The target is an XRE family transcriptional regulator from Arcanobacterium haemolyticum.

Target sequence: MESISEKELIQRATMQAHEDRALIAQLRSIRTSKEQSEGLTQKVVAERMGTDQSNVSRLENGQSNITMRTLREYLLSIGAGIRYTVVDYGRKIELPAQDASRKAYRAHDNSSYFKVR

Starting antibody Fv, with heavy (H:) and light (L:) chains each numbered sequentially: VH: EVQLQESGPSLVKPSQTLSLTCSVTGDHHRYYQWSWIRKFPGNKLEYMGYISLAGDTYYHPSLKSRISITRDTSKNQYYLQLNSVTTEDTATYYCARMQMKYWGQGTSVTVSS VL: DIVLTQSPATLSVTPGDSVSLSCRASQSVSNKLHWYQQKSHESPRLLIKYASTLLSGIPSRFSGSGSGTDFTLSINSVETEDFGMYFCQQTSTDSRTFGGGTKLEIK

This is the structural model for those sequences.
């Protein structure tokens, strides 16, 4: 267990904010890819979610602190889903090259008390 | 063109369960939130609750112990159950689609012995 | 839970009068307040969403204003078809509470 500097804490937070924006961009890309073929405009998504179109716009521009419930409703309204992977900075797993692009950290194999899925 | 129609009994005895159905035609399945609202004698409206796209339900706190909103998306039908009714539950019951722009015609329910 | 207090309970006017109906929330609802009209033997009709956005097909004599806790529905030059009940509703919380209503009636 190592002490974390304020600089490293800010860096981790910045990386997480980047991941959030990347997720939002993917969501927007899925919706816009269906605009011509399915008429899936922000207005239609808002109607499906029972919210105002401005809220959908703010979500898609990264301008809201959305709840998990709101994210789930948005995903369903565009026909999409998300799978999550959590990184544990307290545990490093050195993996073959196929994992390098993902930079995954996992609980150490097998002290018997912290297997994480 | 979206059409909503409430159906169910017009008379229910105290302590029984009120069961209503909202049948939807002319529009999409599974992509909208659906609400139940009632209007009491004396012109007061109460928002009873809704079912989300994910199937999660949200109920008015005063009803939480005795209300159930469910759906059958294959039939495009939405259901209200209200347990242990009293004469205070006498009202006109409405279903409505998101933003409350689309409403059913309403169905009048009297709770009386 | 959020309480919406509408005042006055009853408003008696002559056609041609301009009126304002008040809705006050017990805590802020931001702009998530909506106005409905309900005439005898009809379903409620959404007039204004998000405090001030007039729905398509609603006459321009209707307008809404306010944010936070104090909201106003205004009707410029009331017409005979405007008489009936008016309700505000908040959607800031999942309870989506209605106000108690204002009856607009002919004097």
């Amino acid at each position: 267990m190592e002490s974390i500097s304020e600089k490293e804490l800010i860096q981790r937070a910045t990386m997480q904010a980047h991941e959030d924006r990347a997720l939002i961009a993917q969501l927007r890309s899925i919706r816009t890819s269906k605009e011509q073929s399915e008429g899936l405009t922000q207005k239609v998504v808002a109607e499906r979610m029972g919210t105002d179109q401005s809220n959908v716009s703010r979500l898609e521009n990264g301008q809201s602190n959305i709840t998990m419930r709101t994210l789930r409703e948005y995903l369903l309204s565009i026909g999409a889903g998300i799978r999550y992977t959590v990184v544990d900075y307290g545990r490093k797993i050195e993996l073959p090259a196929q994992d390098a692009s993902r930079k995954a950290y996992r609980a150490h194999d097998n002290s018997s008390y912290f297997k994480v899925r | 063109e979206v059409q909503l129609q409430e159906s169910g009994p017009s008379l229910v005895k105290p302590s029984q369960t009120l069961s209503l159905t909202c049948s939807v035609t002319g529009d999409h399945h599974r992509y909208y939130q659906w609400s139940w609202i009632r209007k009491f004698p004396g012109n007061k409206l109460e928002y009873m609750g809704y079912i989300s796209l994910a199937g999660d339900t949200y109920y008015h706190p005063s009803l939480k112990s005795r209300i159930s909103i469910t759906r059958d998306t294959s039939k495009n039908q939405y259901y209200l159950q209200l347990n242990s009714v009293t004469t205070e539950d006498t009202a006109t019951y409405y279903c409505a689609r998101m933003q409350m722009k689309y409403w059913g015609q309403g169905t009048s329910v009297t709770v009386s012995s | 839970d959020i309480v919406l207090t509408q005042s006055p309970a009853t408003l008696s006017v002559t056609p041609g009068d301009s009126v304002s109906l008040s809705c006050r929330a017990s805590q802020s609802v931001s702009n998530k307040l909506h106005w409905y009209q309900q005439k005898s033997h009809e379903s409620p009709r959404l007039l204004i969403k998000y405090a001030s956005t007039l729905l398509s097909g609603i006459p321009s004599r209707f307008s809404g204003s306010g944010s936070g806790t104090d909201f106003t529905l205004s009707i410029n030059s009331v017409e005979t078809e405007d008489f009936g009940m008016y309700f505000c509703q908040q959607t800031s919380t999942d309870s989506r509470t209605f106000g108690g209503g204002t009856k607009l009636e002919i004097k």

Every structure and outcome described here comes from computational prediction, not measurement.

What does H:M98G, in CDR-H3, do to the starting design?

Prediction: The mutant ranks higher and becomes the incumbent. The starting antibody has no reliable placement on the target, whereas this one docks with H:G98 grazing target residues E47 and G50 (target residues carry no prefix). Removing the side chain probably lets the loop approach.

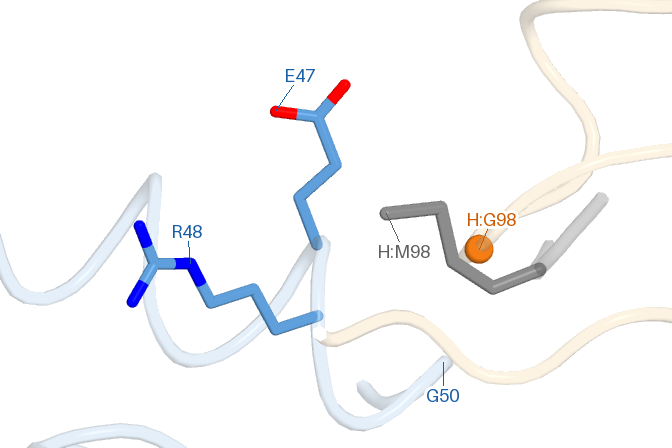
H:M98G near E47, R48 and G50, with the old side chain gray, the new one orange and target residues blue. Here and below, any dashes link polar atoms that lie close in one sampled model; the text goes by what most predictions agree on, which may be fewer bonds.

How do H:Y50R, H:S52D and H:G98Y fare together?

Prediction: They rank far lower. No dependable pose survives, and the hydrogen bond from H:S52 to E73 goes with it. Each change is suspect: arginine comes near R69, aspartate near E73, and a ring replaces glycine.

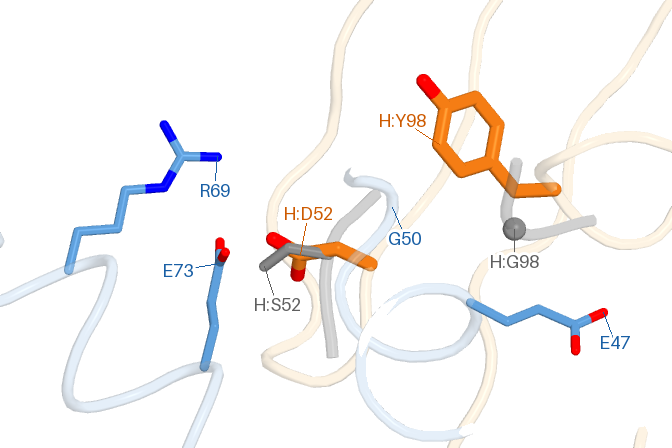
H:S52D and H:G98Y with E47, G50, R69 and E73.

What about H:L53V and H:D56Y in CDR-H2, with H:Q99N in CDR-H3?

Prediction: The modelled interface improves, and all three are carried forward. H:D56 formed salt bridges with R69 and R72 but lay close to the like-charged E73. Tyrosine packs against R69 and hydrogen-bonds to R72 without that repulsion, a plausible but unisolated gain. The shorter H:V53 keeps its backbone bond to E73 and its contact with L76, while H:N99 still rests against E47 and G50.

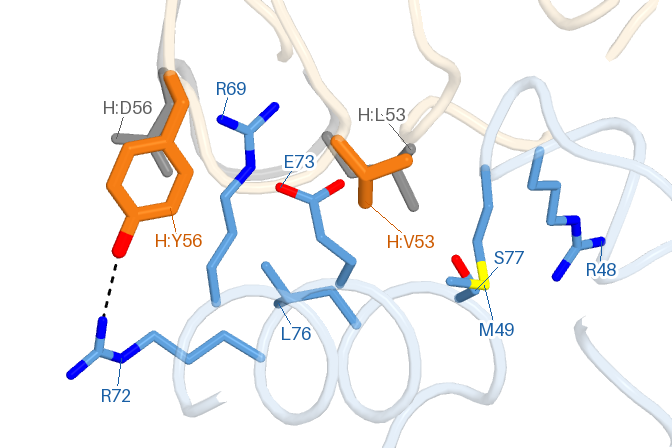
H:L53V and H:D56Y with R48, R69, R72, E73 and L76.

What follows from H:Y32K, in CDR-H1?

Prediction: This mutant is inferior by the score. The tyrosine lay against both E47 and R48. Lysine keeps only R48 and brings a positive charge beside it, which a new contact between H:H29 and S77 apparently cannot offset.

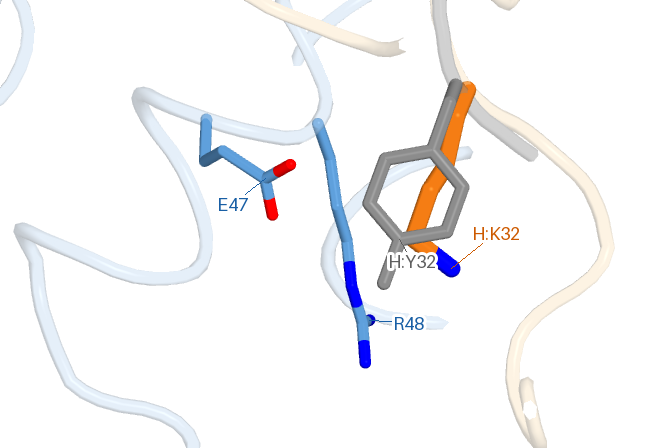
H:Y32K beside E47 and R48.

How does the light chain respond to L:Y50R, in CDR-L2?

Prediction: The change is predicted to be neutral and is not kept. Arginine still packs against D52, but it loses the tyrosine's hydrogen bond to that residue's backbone and gains no salt bridge. L:K32 also ends up near the like-charged R58.

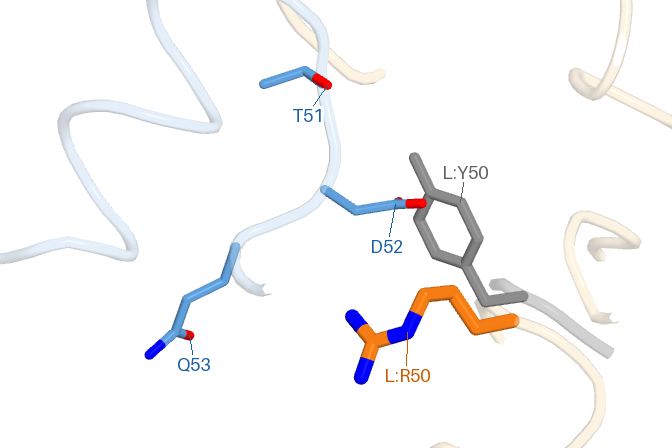
L:Y50R with T51, D52 and Q53.

What happens when CDR-H2 takes H:S52F, H:A54S and H:Y56L?

Prediction: The modelled interface deteriorates severely. The antibody no longer settles convincingly on the target. Phenylalanine cannot copy the serine's hydrogen bond to E73, nor leucine the tyrosine's to R72, though the share of each change is unknown.

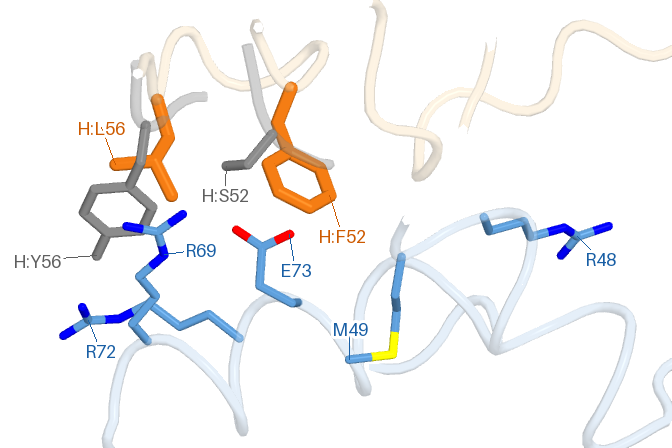
H:S52F and H:Y56L, laid onto the incumbent's pose, with R69, R72 and E73.

And H:Y31F with H:S52R and H:Y56R?

Prediction: This mutant ranks far worse. Its placement is unreliable. H:Y31 only brushed R48, so the arginines seem likelier causes: H:R52 could in principle pair with E73 but may be too long, and H:R56 would face the positive R69 and R72.

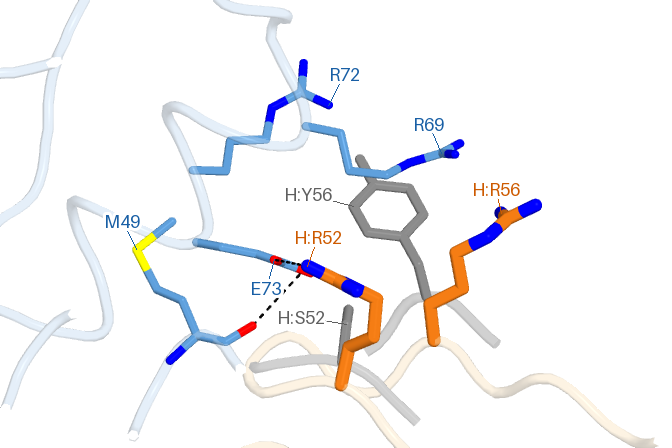
H:S52R and H:Y56R with M49, R69, R72 and E73.

What does H:G98L do by itself?

Prediction: It is predicted to be strongly deleterious. As with methionine at this position, no trustworthy pose emerges. The glycine's slight contact with E47 and G50 suggests that its value lies in leaving room, or in the backbone shapes it permits.

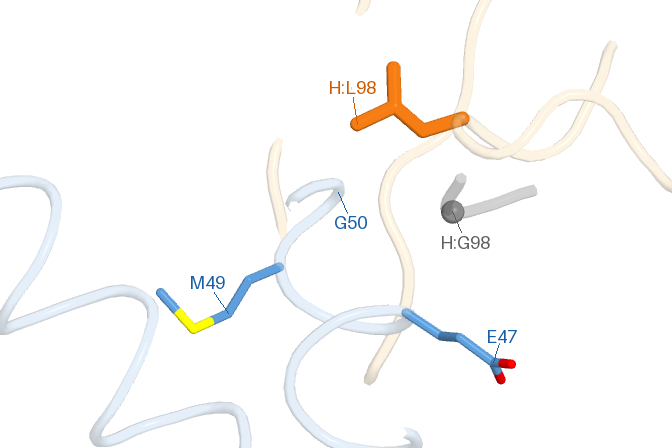
H:G98L with E47, M49 and G50.

How does H:S52H fare alone?

Prediction: The mutant ranks much lower. Histidine can form hydrogen bonds, yet the docking becomes uncertain, as in every mutant that replaces this serine. The site beside E73 seems to need a donor that is also small.

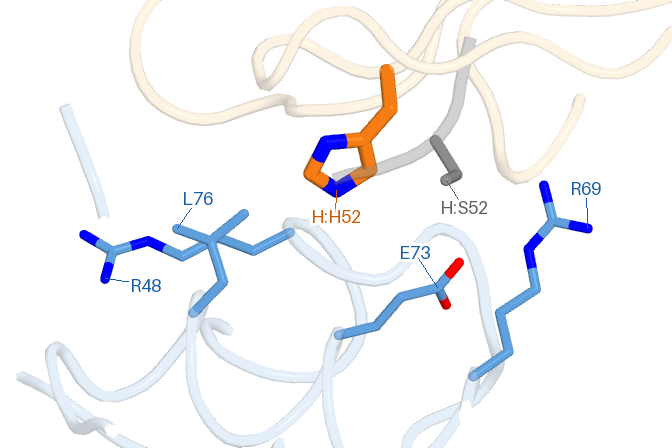
H:S52H with R48, R69, E73 and L76.

What about H:Y50I, at the start of CDR-H2?

Prediction: It is far inferior by the score. In the incumbent, H:Y50 hydrogen-bonds to R69. Isoleucine has neither the reach nor the hydroxyl, which may be why a credible pose is lost.

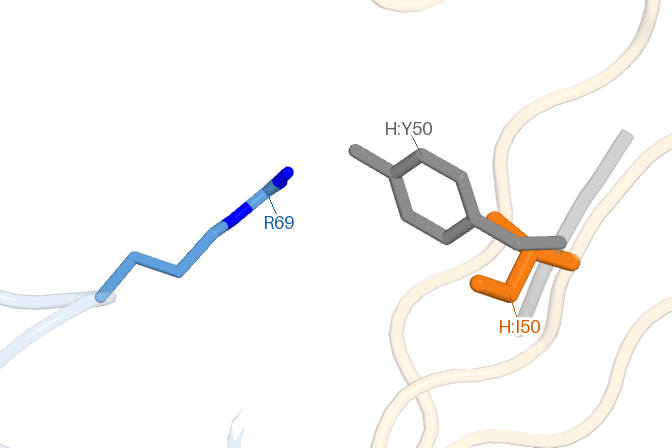
H:Y50I beside R69.

Where does H:G98D leave the design?

Prediction: The mutant ranks worse. It still docks, unlike those with larger residues here, but the aspartate sits near the like-charged E47, and H:Y32 loses its contact with that glutamate. Added packing against R72, E73 and L76 apparently does not compensate.

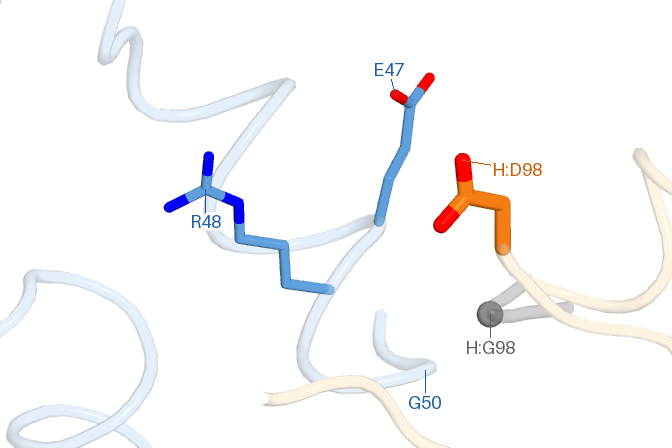
H:G98D with E47, R48 and G50.

What comes of exchanging rings through H:Y31F, H:Y32F and H:Y56H?

Prediction: The modelled interface deteriorates. The phenylalanines keep the tyrosines' contacts with E47 and R48. H:H56 still lies against R69 but drops the hydrogen bond to R72, the most visible loss, although these changes are not separated.

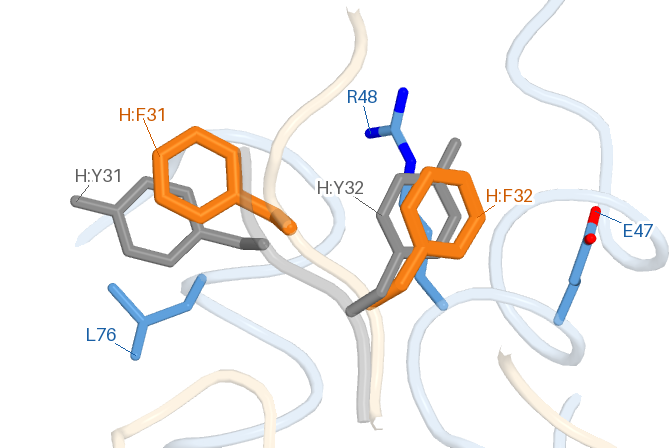
H:Y31F and H:Y32F with E47, R48 and L76.

What is the effect of H:Q33I, in CDR-H1?

Prediction: The change is predicted to be beneficial and joins the incumbent. The backbone-to-backbone hydrogen bond with R48 persists, while the side chain's packing moves from G50 to M49, a natural partner for a hydrophobic residue. The backbone of H:N99 also gains a bond to E47, and L:R96 bonds to the backbone of G50, suggesting a closer overall fit.

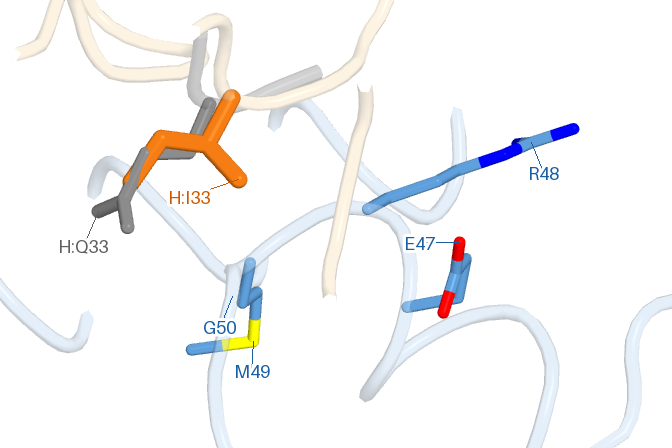
H:Q33I with E47, R48, M49 and G50.

How do H:I33K, H:Y58F and H:N99T compare?

Prediction: The mutant ranks about level, so the incumbent stays. Lysine keeps the backbone bond to R48 and packs against M49 and G50, probably through its hydrocarbon stem. H:T99 bonds to E47 but not T51, and H:58 makes no lasting contact either way. L:R96 loses its bond while L:K49 escapes the like-charged K43, so gains and losses may cancel.

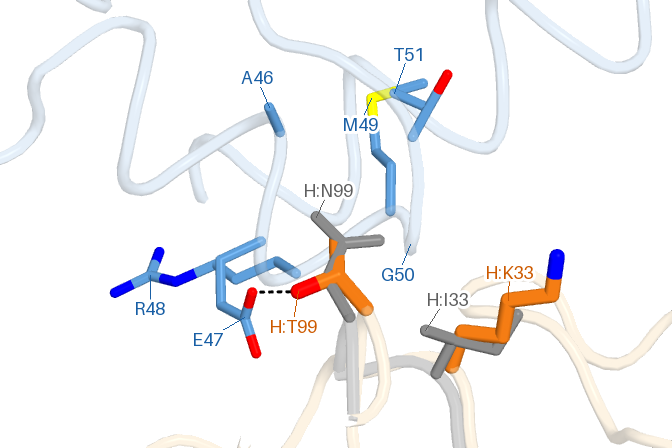
H:I33K and H:N99T with E47, R48, M49, G50 and T51.

What do H:Y31H, H:Y32F and H:Y56W produce?

Prediction: This combination ranks far lower. H:31 shifts from L76 to R48, H:F32 keeps its contacts, and tryptophan covers R69 without bonding to R72. Packing of H:A54 against E73 and H:N99 against E47 is also lost, so the damage seems spread across the interface.

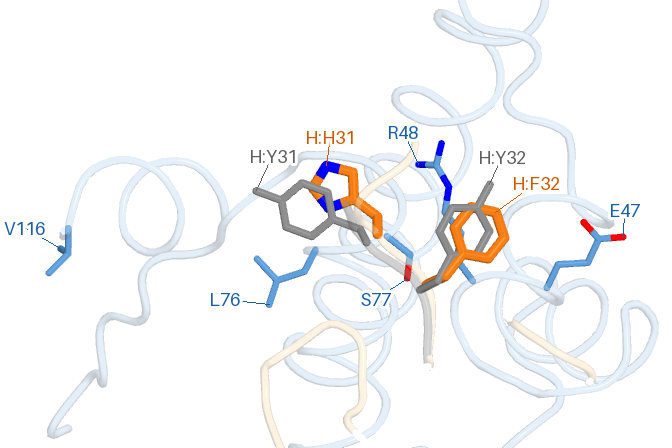
H:Y31H and H:Y32F with E47, R48, L76 and S77.

What about H:Y31S, H:K101S and L:D94E?

Prediction: The mutant is superior by the score and becomes the incumbent. H:S31 trades packing against L76 for a hydrogen bond to its backbone. H:S101 bonds to E47, where lysine made no stable contact, and L:E94 just reaches R69. Small hydroxyl groups seem to suit these sites, but no single change can be credited.

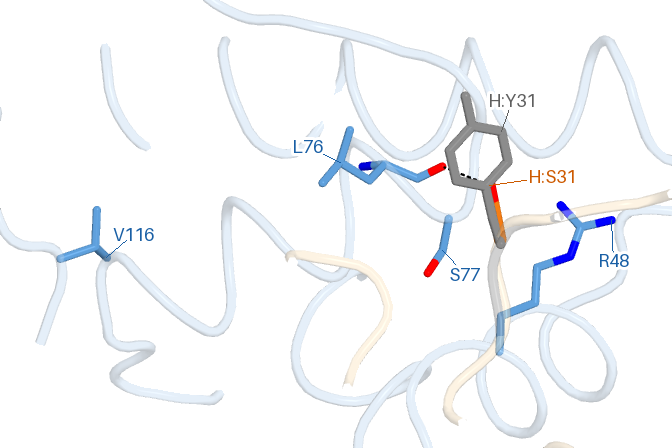
H:Y31S with R48, L76 and S77.

How do H:I33V, H:Y50D and L:Y50K fare?

Prediction: Together they are predicted to be strongly deleterious. Valine preserves the isoleucine's contacts, and L:K50 swaps a hydrogen bond to the D52 backbone for a salt bridge with D52. H:D50 loses R69 despite its complementary charge, perhaps being too short, and H:S31 loses its bond to L76. The earlier H:Y50I result makes H:50 the leading suspect.

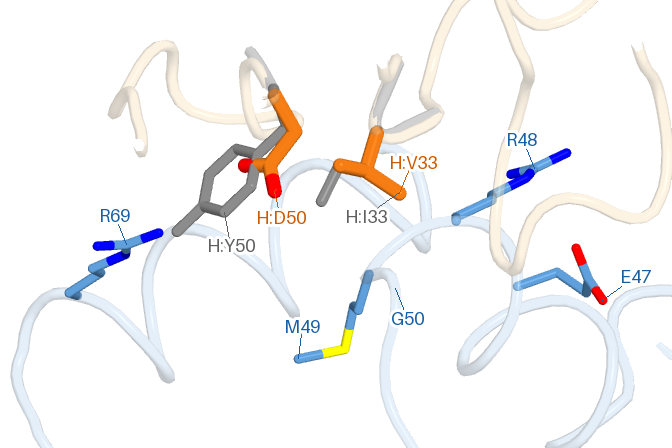
H:I33V and H:Y50D with R48, M49, G50 and R69.

What does H:H29V do, in CDR-H1?

Prediction: The mutant ranks lower. Histidine both packed against R48 and hydrogen-bonded to it, whereas the short, nonpolar valine makes no lasting contact. H:S31 and H:N99 lose bonds to the backbones of L76 and A46, and a new salt bridge between H:R97 and E47 apparently falls short of replacing them.

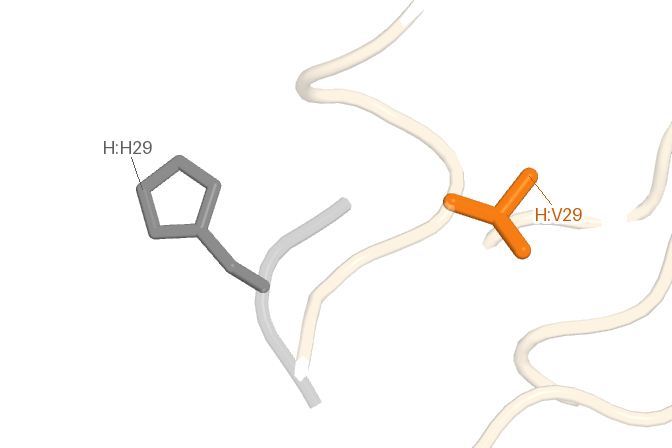
H:H29V, with the incumbent laid onto the mutant's pose and no target residue close enough to draw.

The best design overall carries H:Y31S, H:Q33I, H:L53V, H:D56Y, H:M98G, H:Q99N, H:K101S and L:D94E. It ranks far higher than the start, and its predicted interface is moderately confident.

Final sequence: VH: EVQLQESGPSLVKPSQTLSLTCSVTGDHHRSYIWSWIRKFPGNKLEYMGYISVAGYTYYHPSLKSRISITRDTSKNQYYLQLNSVTTEDTATYYCARGNMSYWGQGTSVTVSS VL: DIVLTQSPATLSVTPGDSVSLSCRASQSVSNKLHWYQQKSHESPRLLIKYASTLLSGIPSRFSGSGSGTDFTLSINSVETEDFGMYFCQQTSTESRTFGGGTKLEIK

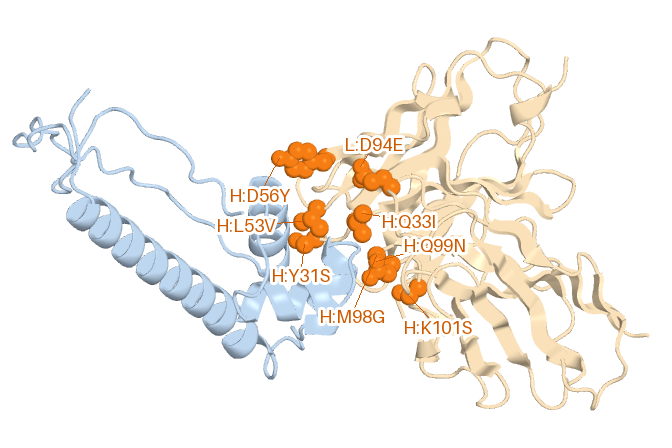
The final complex, with the target pale blue, the binder pale orange and side chains that differ from the start as orange spheres.

What, then, does this target want from a binder? Around the helix end and loop from A46 to D52, the predictions favor close approach and backbone hydrogen bonds. That means glycine at H:98, an aromatic ring at H:32 against E47 and R48, and histidine at H:29 to engage R48. H:33 bonds to the R48 backbone and suits a side chain that can pack against M49. Small polar residues at H:99 and H:101 supply further bonds, and L:Y50 meets D52.

Along the helix from R69 to S77, the predictions favor neutral hydroxyl groups of suitable reach: tyrosines at H:50 and H:56 for R69 and R72, serine at H:52 for E73 and, less certainly, serine at H:31 for L76. The compact H:V53 and H:A54 offer their backbones to E73.

They disfavor bulk at H:52 and H:98, loss of the tyrosine at H:50, and like charges beside E47 or R48. Opposite charge alone is no assurance of better predicted binding, since this surface mixes acidic and basic residues and seems to reward fit more.